# Side-chain substitutions in a minibinder against a DUF1266 protein

A proline in a surface loop was the landmark of this site on a DUF1266 domain-containing protein from Actinomycetota. Beside that loop, target helices presented arginines and a glutamate among nonpolar side chains.

Target sequence: MSIDADVVIRRAVAEGDAWQSWRALRLRGEAPREAPQIPSQHEEGGFIGPTGRPSPGATGEGLCHLKILGLTDSGAAAIAGDFLHESRTPAEAWLDSPDDVAGELDGAAGSRVWATASAACGLLAIGLDPGERAFMLLRGEADPEGRFTGGAYPTFAAAGAWWLREGERTEMAEWALRWVREWTEDWWGPWERATALTFWAAAGIPPENPTVERFLDDLSDEAPSDGWPDDLGLTLRTLEVAHHFNSA

Starting binder, 64 residues: MPTIEELEEKRERLLDEYFEVLDKIVEARDAGAPKEVLASYAKQRDEKFDAIYAQYEEIKRRKA

Predicted complex (target, then binder):
Amino acid sequence: MSIDADVVIRRAVAEGDAWQSWRALRLRGEAPREAPQIPSQHEEGGFIGPTGRPSPGATGEGLCHLKILGLTDSGAAAIAGDFLHESRTPAEAWLDSPDDVAGELDGAAGSRVWATASAACGLLAIGLDPGERAFMLLRGEADPEGRFTGGAYPTFAAAGAWWLREGERTEMAEWALRWVREWTEDWWGPWERATALTFWAAAGIPPENPTVERFLDDLSDEAPSDGWPDDLGLTLRTLEVAHHFNSA
Amino acid sequence: MPTIEELEEKRERLLDEYFEVLDKIVEARDAGAPKEVLASYAKQRDEKFDAIYAQYEEIKRRKA
Repeated sequence: MSIDADVVIRRAVAEGDAWQSWRALRLRGEAPREAPQIPSQHEEGGFIGPTGRPSPGATGEGLCHLKILGLTDSGAAAIAGDFLHESRTPAEAWLDSPDDVAGELDGAAGSRVWATASAACGLLAIGLDPGERAFMLLRGEADPEGRFTGGAYPTFAAAGAWWLREGERTEMAEWALRWVREWTEDWWGPWERATALTFWAAAGIPPENPTVERFLDDLSDEAPSDGWPDDLGLTLRTLEVAHHFNSA
Repeated sequence: MPTIEELEEKRERLLDEYFEVLDKIVEARDAGAPKEVLASYAKQRDEKFDAIYAQYEEIKRRKA
């Protein structure tokens, strides 16, 4: 492990916002019982998406993050769950706003698969029911190689969602995890790895899974010893997912 | 100009058609269909979803 956890934790306590400081203290077992307000969460419960607005995709990922932080029983998790239930489309699935379509999501089709997989994983991670139609949608969006429509992010989230839905014997989750392992792309950076590991940690995928091992090893090899100097968020997320899988 | 009820009925028909296409994709994929066949079904799936999304937005405009 190249990253020095003690250096990063001291950096986060000294320089981070209240949420980042709380997360760092939690890694030491020293965090206050009550977490502070989360800057990326709106008062109405949704987590901020790429365009600065709350989105179902960002909210599902945020719930997975709260799960690995031990906050599933928090008010933050509850209002995020409420946001997802209220934002559900008539197709009983989720769609991020058209304005939130990022290039890596392959347009509107990828955006709906991302939002649905992320919301389903996040809701299941906190013990809530995303509904059967979400999984009917997801089953139809996998190709024969295990890639979900939209590529990396939808596939990361879908692996988590299917694992939670069907457990260790799931064909769909294993397909997605195999695709990720076999089709790793050069543009997948540390944020992609940390995001994938967040979904998989929240889903309870074991650290012995070959895809989890590879992503943890790659993320650990890429991390500077004192973390990314311009990205404390990524630095903390890296420690949080590593801590989770090392404690499993 | 269609009523809100007519717009909602059309949305439900589009939803049924969308899930029918999804069933065809799963069946074809499980049967090992060529990539060209799967791409054709995927195009149909995406067209149906776009139609559903357009219908949903129209219903929202009518209720605003």

The binder laid two helices across the site, with its R11, L15 and Y56 gathered at that proline, target P90. All structures, and all verdicts on binding, were computed rather than measured. Each variant was compared with the parent sequence, meaning the best design up to that point.

1. D46Y replaced an aspartate in the binder's second helix that formed a salt bridge with target R112. The prediction flagged a possible affinity loss, and D46 stayed. The variant could not be placed reliably on the target. A bulky, neutral ring was presumably a poor substitute for a small acid facing an arginine.

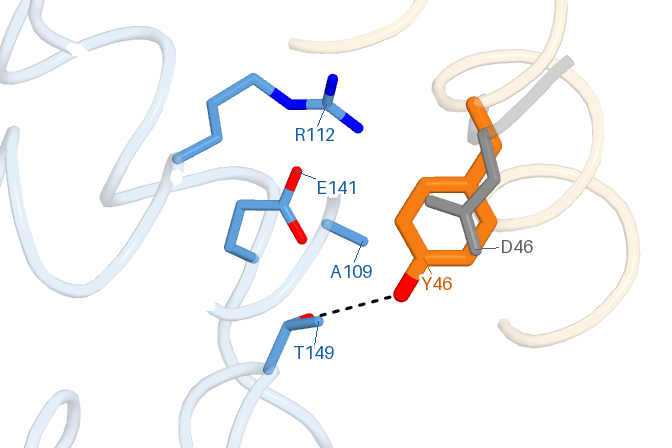
D46Y, with the old side chain in gray, the new one in orange and target A109, R112, E141 and T149 in blue. The close-ups each come from a single predicted structure, whose polar contacts are dashed; the text goes by what most predictions agree on, which may be fewer bonds.

2. I25L altered a first-helix residue that only grazed target G140. Modelled binding was probably looser than the parent sequence's, so I25 remained. No dependable binding geometry emerged, and so marginal an original contact did not explain the loss.

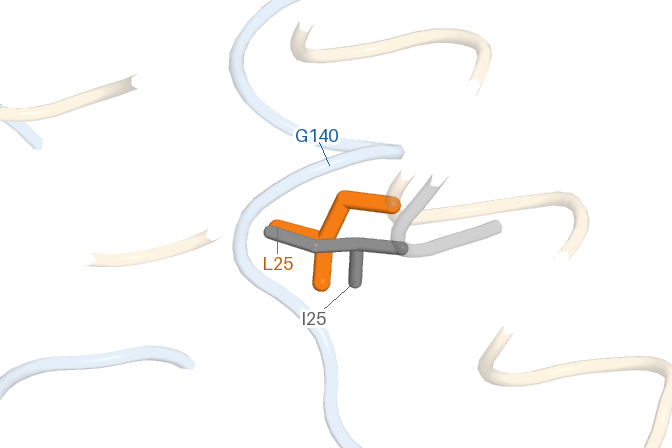
I25L beside target G140.

3. Y53I removed a second-helix tyrosine that rested against target L95. The substitution was predicted to strengthen binding greatly and entered the parent sequence. The isoleucine made no consistent target contact in this model, so the contacts did not account for the gain. A smaller side chain may have let its neighbors settle more comfortably.

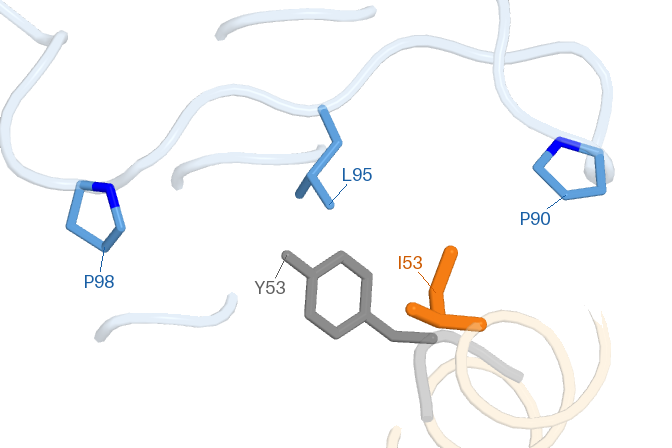
Y53I with target P90, L95 and P98.

4. R29W replaced a first-helix arginine that hydrogen-bonded to the backbone of target R139 and A142 and lay against P144 and W175. The binder was expected to bind worse, and the variant was set aside. Tryptophan touched target D143, P144 and W175, but binder L15, Y18 and F19 lost contact with target P90, L137 and M136, respectively. The large ring may have disturbed the fit farther along the helix.

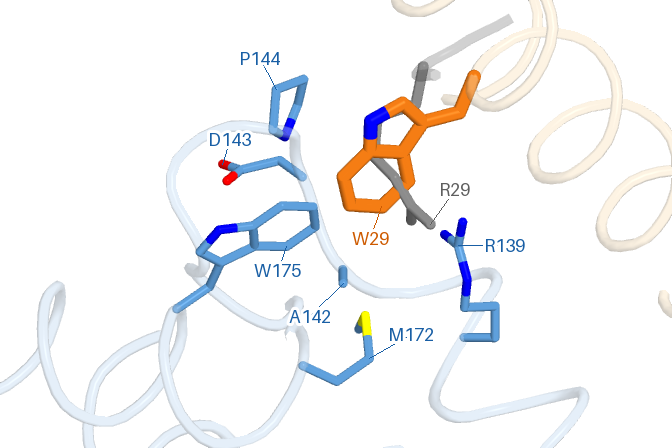
R29W with target R139, A142, D143, P144 and W175.

5. R11L changed an arginine early in the first helix that leaned on target P90. Better binding was the computed result, and L11 was carried forward. Leucine kept the same contact. A proline ring offers nonpolar surface, which a compact hydrocarbon probably suited better than a long, charged side chain.

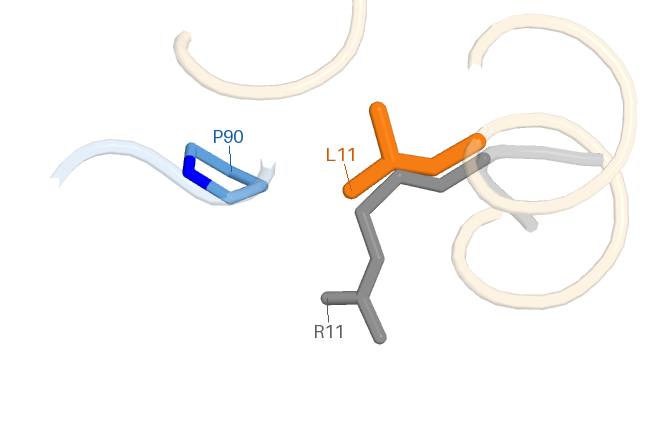
R11L beside target P90.

6. R29I returned to the arginine that bonded to the backbone of target R139 and A142 and touched D143, P144 and W175. Built into the parent sequence, it tightened predicted binding and was kept. The binder shifted, with I29 against target R139. Binder Y18 moved from target L137 to A91, while F19 reached target E92 and L22 reached target M136. Binder L11 left target P90, and L15 left target A91. Unlike tryptophan, the compact isoleucine apparently allowed a better overall seating.

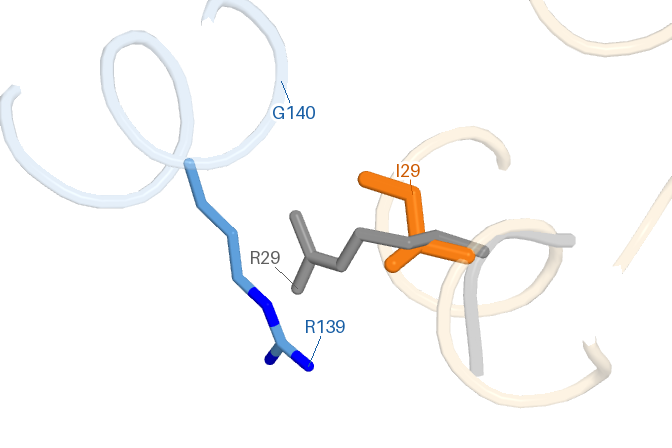
R29I with target R139 and G140, the old binder laid onto the new pose.

7. Y56L exchanged a second-helix tyrosine that lay on target P90. The calculation flagged a large affinity loss, and the parent sequence stood. Leucine still touched P90, and binder L15 regained target A91, but binder F19 and I53 parted from target E92 and T89, respectively. Aromatic faces stack well on proline, an interaction that leucine probably could not match.

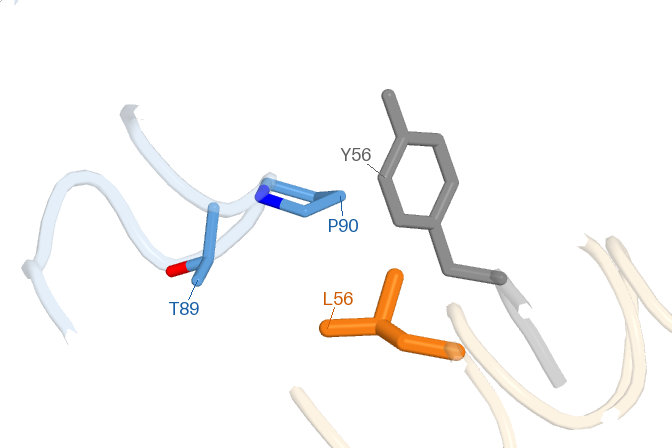
Y56L with target T89 and P90.

8. Y18R put arginine in place of the first-helix tyrosine touching target A91. Binding was predicted to be far looser, so Y18 was retained. The model gave no trustworthy arrangement of the complex. A flexible positive side chain may have been ill suited to a nonpolar patch near target R112.

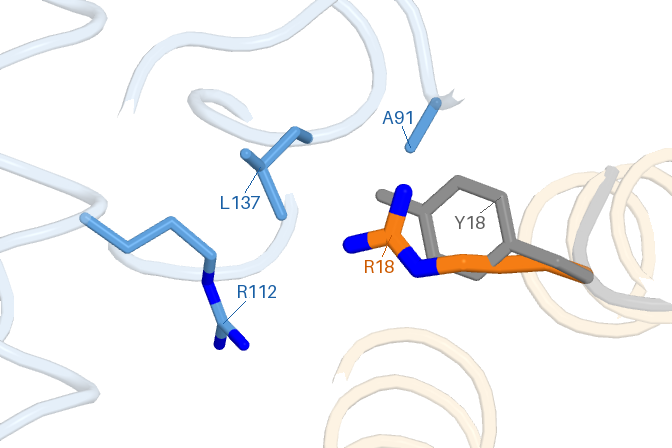
Y18R with target A91, R112 and L137, the variant laid onto the earlier design's pose.

9. D46E lengthened the binder acid that paired with target R112 and sat near the like-charged target E141. It weakened modelled binding and was dropped. Glutamate kept both the salt bridge and the unfavorable neighbor, so the contacts left the difference unexplained. Its extra methylene perhaps added flexibility or strained the pairing.

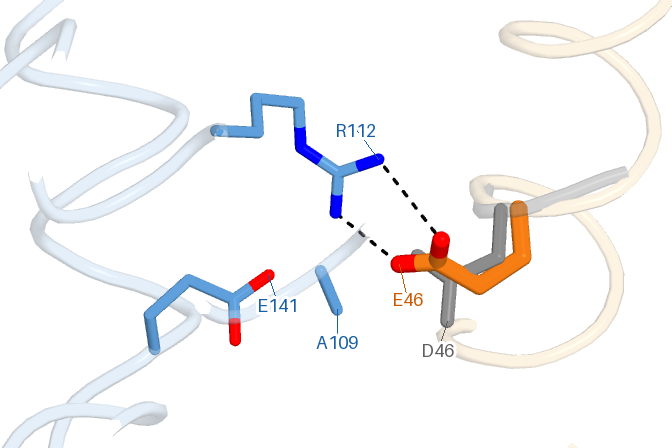
D46E with target A109, R112 and E141.

10. Y56W enlarged the binder ring resting on target P90. With tryptophan in place, the binder was expected to bind better, and W56 joined the parent sequence. It covered target T89 as well as P90, and binder L11 regained its contact with P90. The broader aromatic face probably fitted more of the loop.

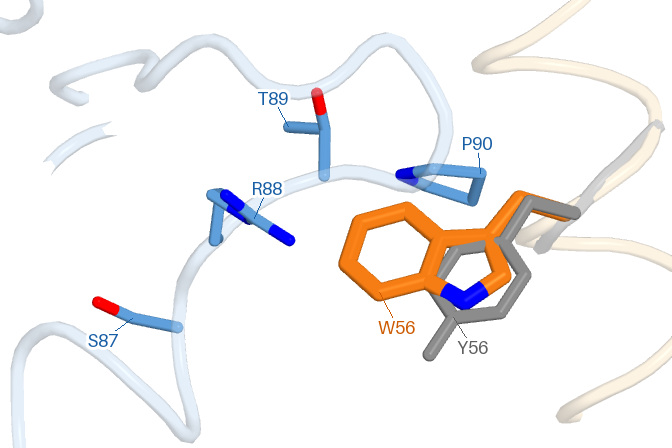
Y56W with target S87, R88, T89 and P90.

11. Y18H placed a smaller, more polar ring where tyrosine met target A91. The forecast was much worse binding, and Y18 stayed. Histidine scarcely reached A91. Binder F19 traded target A91 and E92 for M136, which binder V26 lost, while binder L15 gained target A91 and a backbone hydrogen bond to target R133. Together with the arginine variant, this suggested that tyrosine's larger, neutral ring helped to seat the helix.

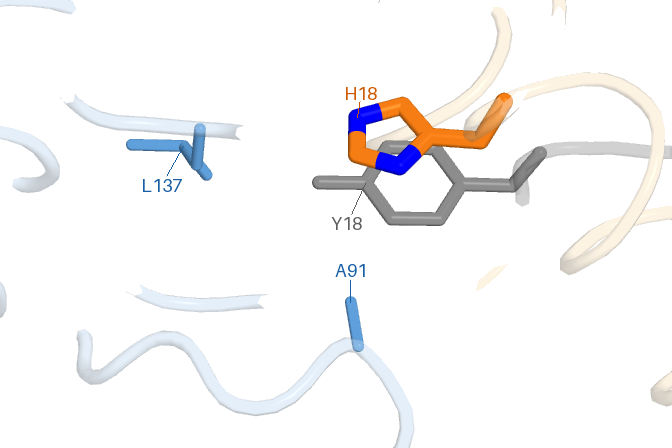
Y18H with target A91 and L137.

12. F19R replaced a first-helix phenylalanine lying against target A91, E92 and R133. Introduced into the parent sequence, it roughly preserved predicted binding and was not adopted. Arginine formed a salt bridge with target E132 and touched R133 and M136. Neighboring contacts rearranged, with binder L11 leaving target P90, and the gains and losses apparently cancelled.

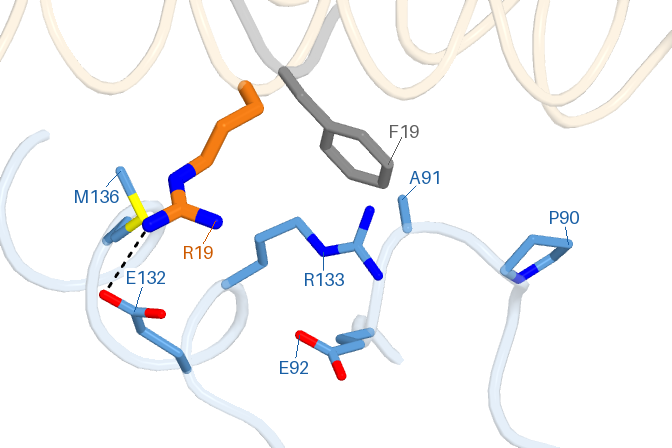
F19R with target A91, E92, E132, R133 and M136.

13. F19S stripped away that same ring from beside target A91, E92 and R133. The prediction flagged little or no change in affinity, so F19 remained. Serine hydrogen-bonded to target R133, which binder Y18 and L22 now also touched, and binder V26 moved from target M136 to R139. The neighbors seemed able to compensate for very different side chains here.

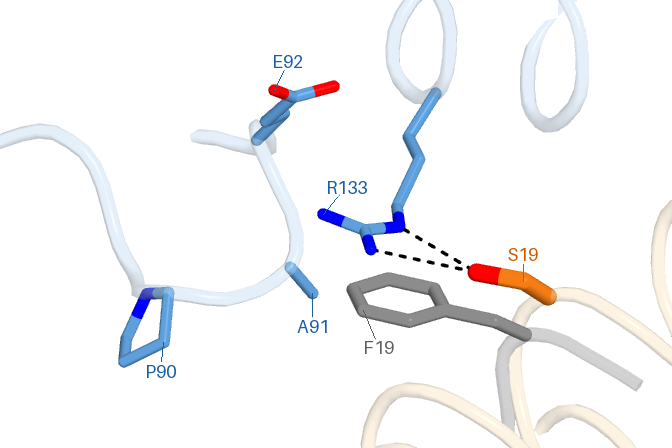
F19S with target P90, A91, E92 and R133.

14. R45E reversed the charge of a second-helix arginine that formed a salt bridge with target E141 while lying near target R112. Computed binding was probably looser, and R45 was kept. Although binder I53 picked up target L95, the new glutamate faced the negative E141, likely turning attraction into repulsion.

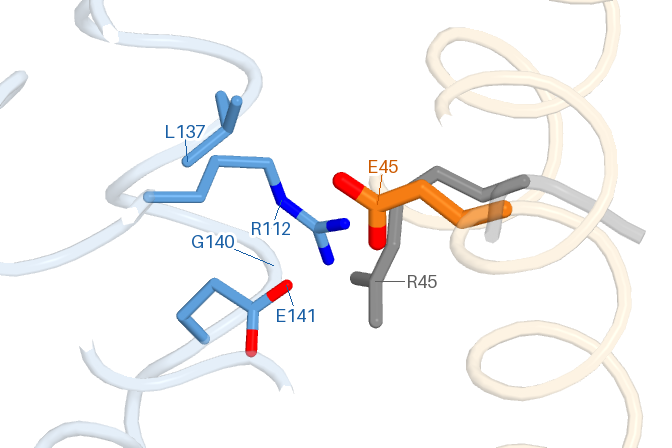
R45E with target R112, L137, G140 and E141.

15. I53Y restored the starting tyrosine where isoleucine had by now come to touch target T89. The substitution weakened predicted binding, and I53 stayed. Tyrosine reached both T89 and L95 of the target, so lost contact was not the explanation. As in the earlier comparison at this position, the ring may have been too bulky for the best fit.

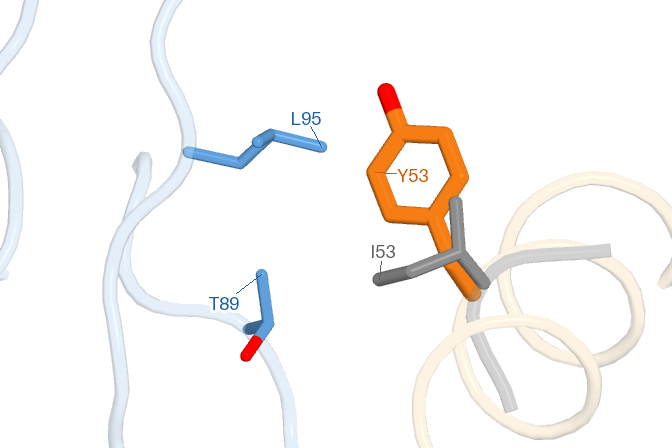
I53Y with target T89 and L95.

16. D46Q put a neutral amide in place of the aspartate paired with target R112 and close to target E141. This binder was expected to bind worse and was not carried forward. Glutamine hydrogen-bonded to R112, while binder R45 settled against target E141 and binder V26 lost target M136. Taken together, the variants here implied that both negative charge and short length mattered.

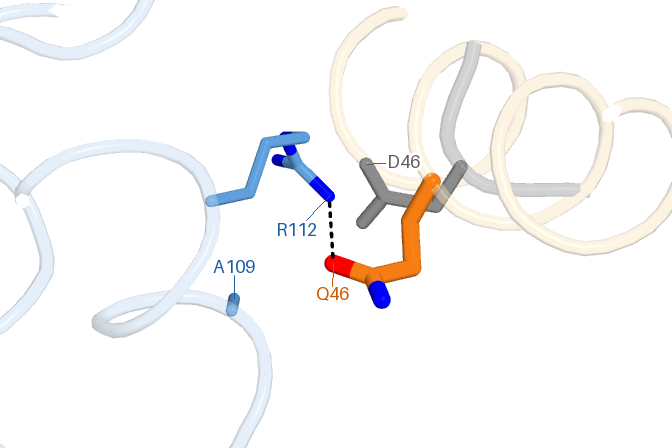
D46Q with target A109 and R112.

17. R45W swapped the arginine bridging to target E141 for a large aromatic residue. The modelled verdict was likely worse binding, leaving the parent sequence unchanged. Tryptophan lay across target L137, G140 and E141, and binder I53 gained target L95. The added packing apparently did not repay the lost salt bridge.

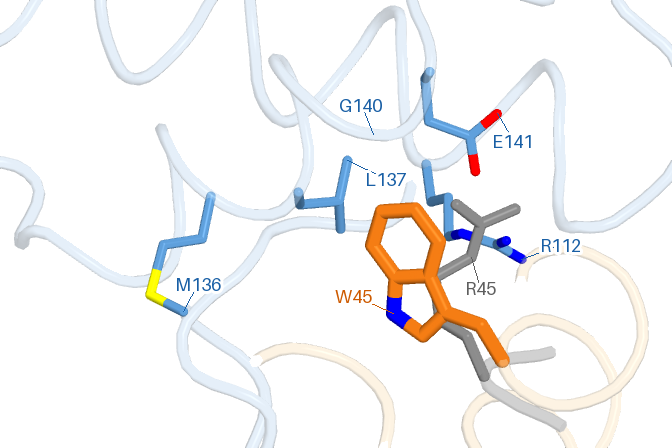
R45W with target R112, M136, L137, G140 and E141.

18. D30L removed a first-helix aspartate that formed a salt bridge with target R139. A large affinity loss was predicted, and D30 was retained. Leucine found no stable partner. Binder Y18, F19 and L22 lost target A91, E92 and M136, respectively, although binder L15, F19 and V26 made other contacts. The charge pair probably held this end of the helix in register.

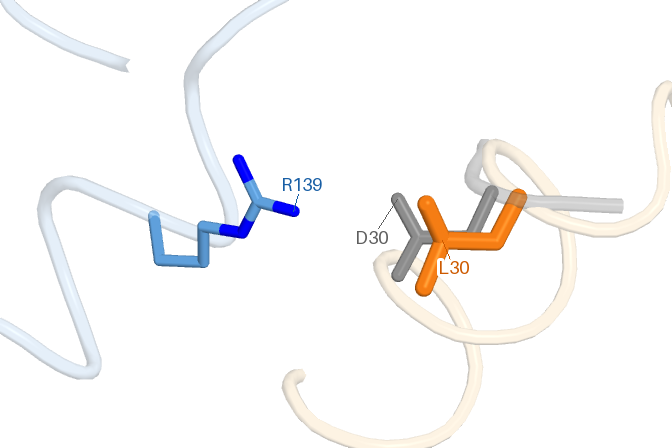
D30L with target R139, the old binder laid onto the new pose.

The best design overall was variant 10, which carried R11L/R29I/Y53I/Y56W and was predicted to bind far better than the starting binder.

Final sequence: MPTIEELEEKLERLLDEYFEVLDKIVEAIDAGAPKEVLASYAKQRDEKFDAIIAQWEEIKRRKA

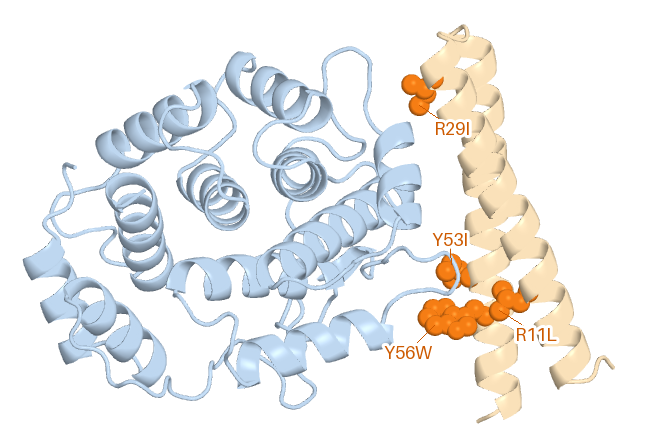
The final complex, with the target in pale blue, the binder in pale orange and the R11L/R29I/Y53I/Y56W side chains as orange spheres.

The predictions favored a binder that covered the target's proline loop with nonpolar side chains and met its helices with matched charges. In the confidently modelled final interface, binder L11, L15 and W56 surrounded target P90, with a broad aromatic ring preferred at position 56. Binder Y18, F49 and I52 met target A91, and binder L22 and V26 met target M136. Of these latter binder residues only Y18 was varied, and tyrosine was strongly preferred. The favored charges were binder D30 against target R139, binder R45 against target E141, and the short binder D46 against target R112.

Isoleucine suited binder positions 29 and 53, and also did better than leucine at 25, while position 19 tolerated aromatic, charged and small polar side chains. The predictions argued against breaking those salt bridges, lengthening the acid at 46, shrinking or removing the rings at 18 and 56, and placing bulky aromatics at 29 or 53, even where they touched more of the target.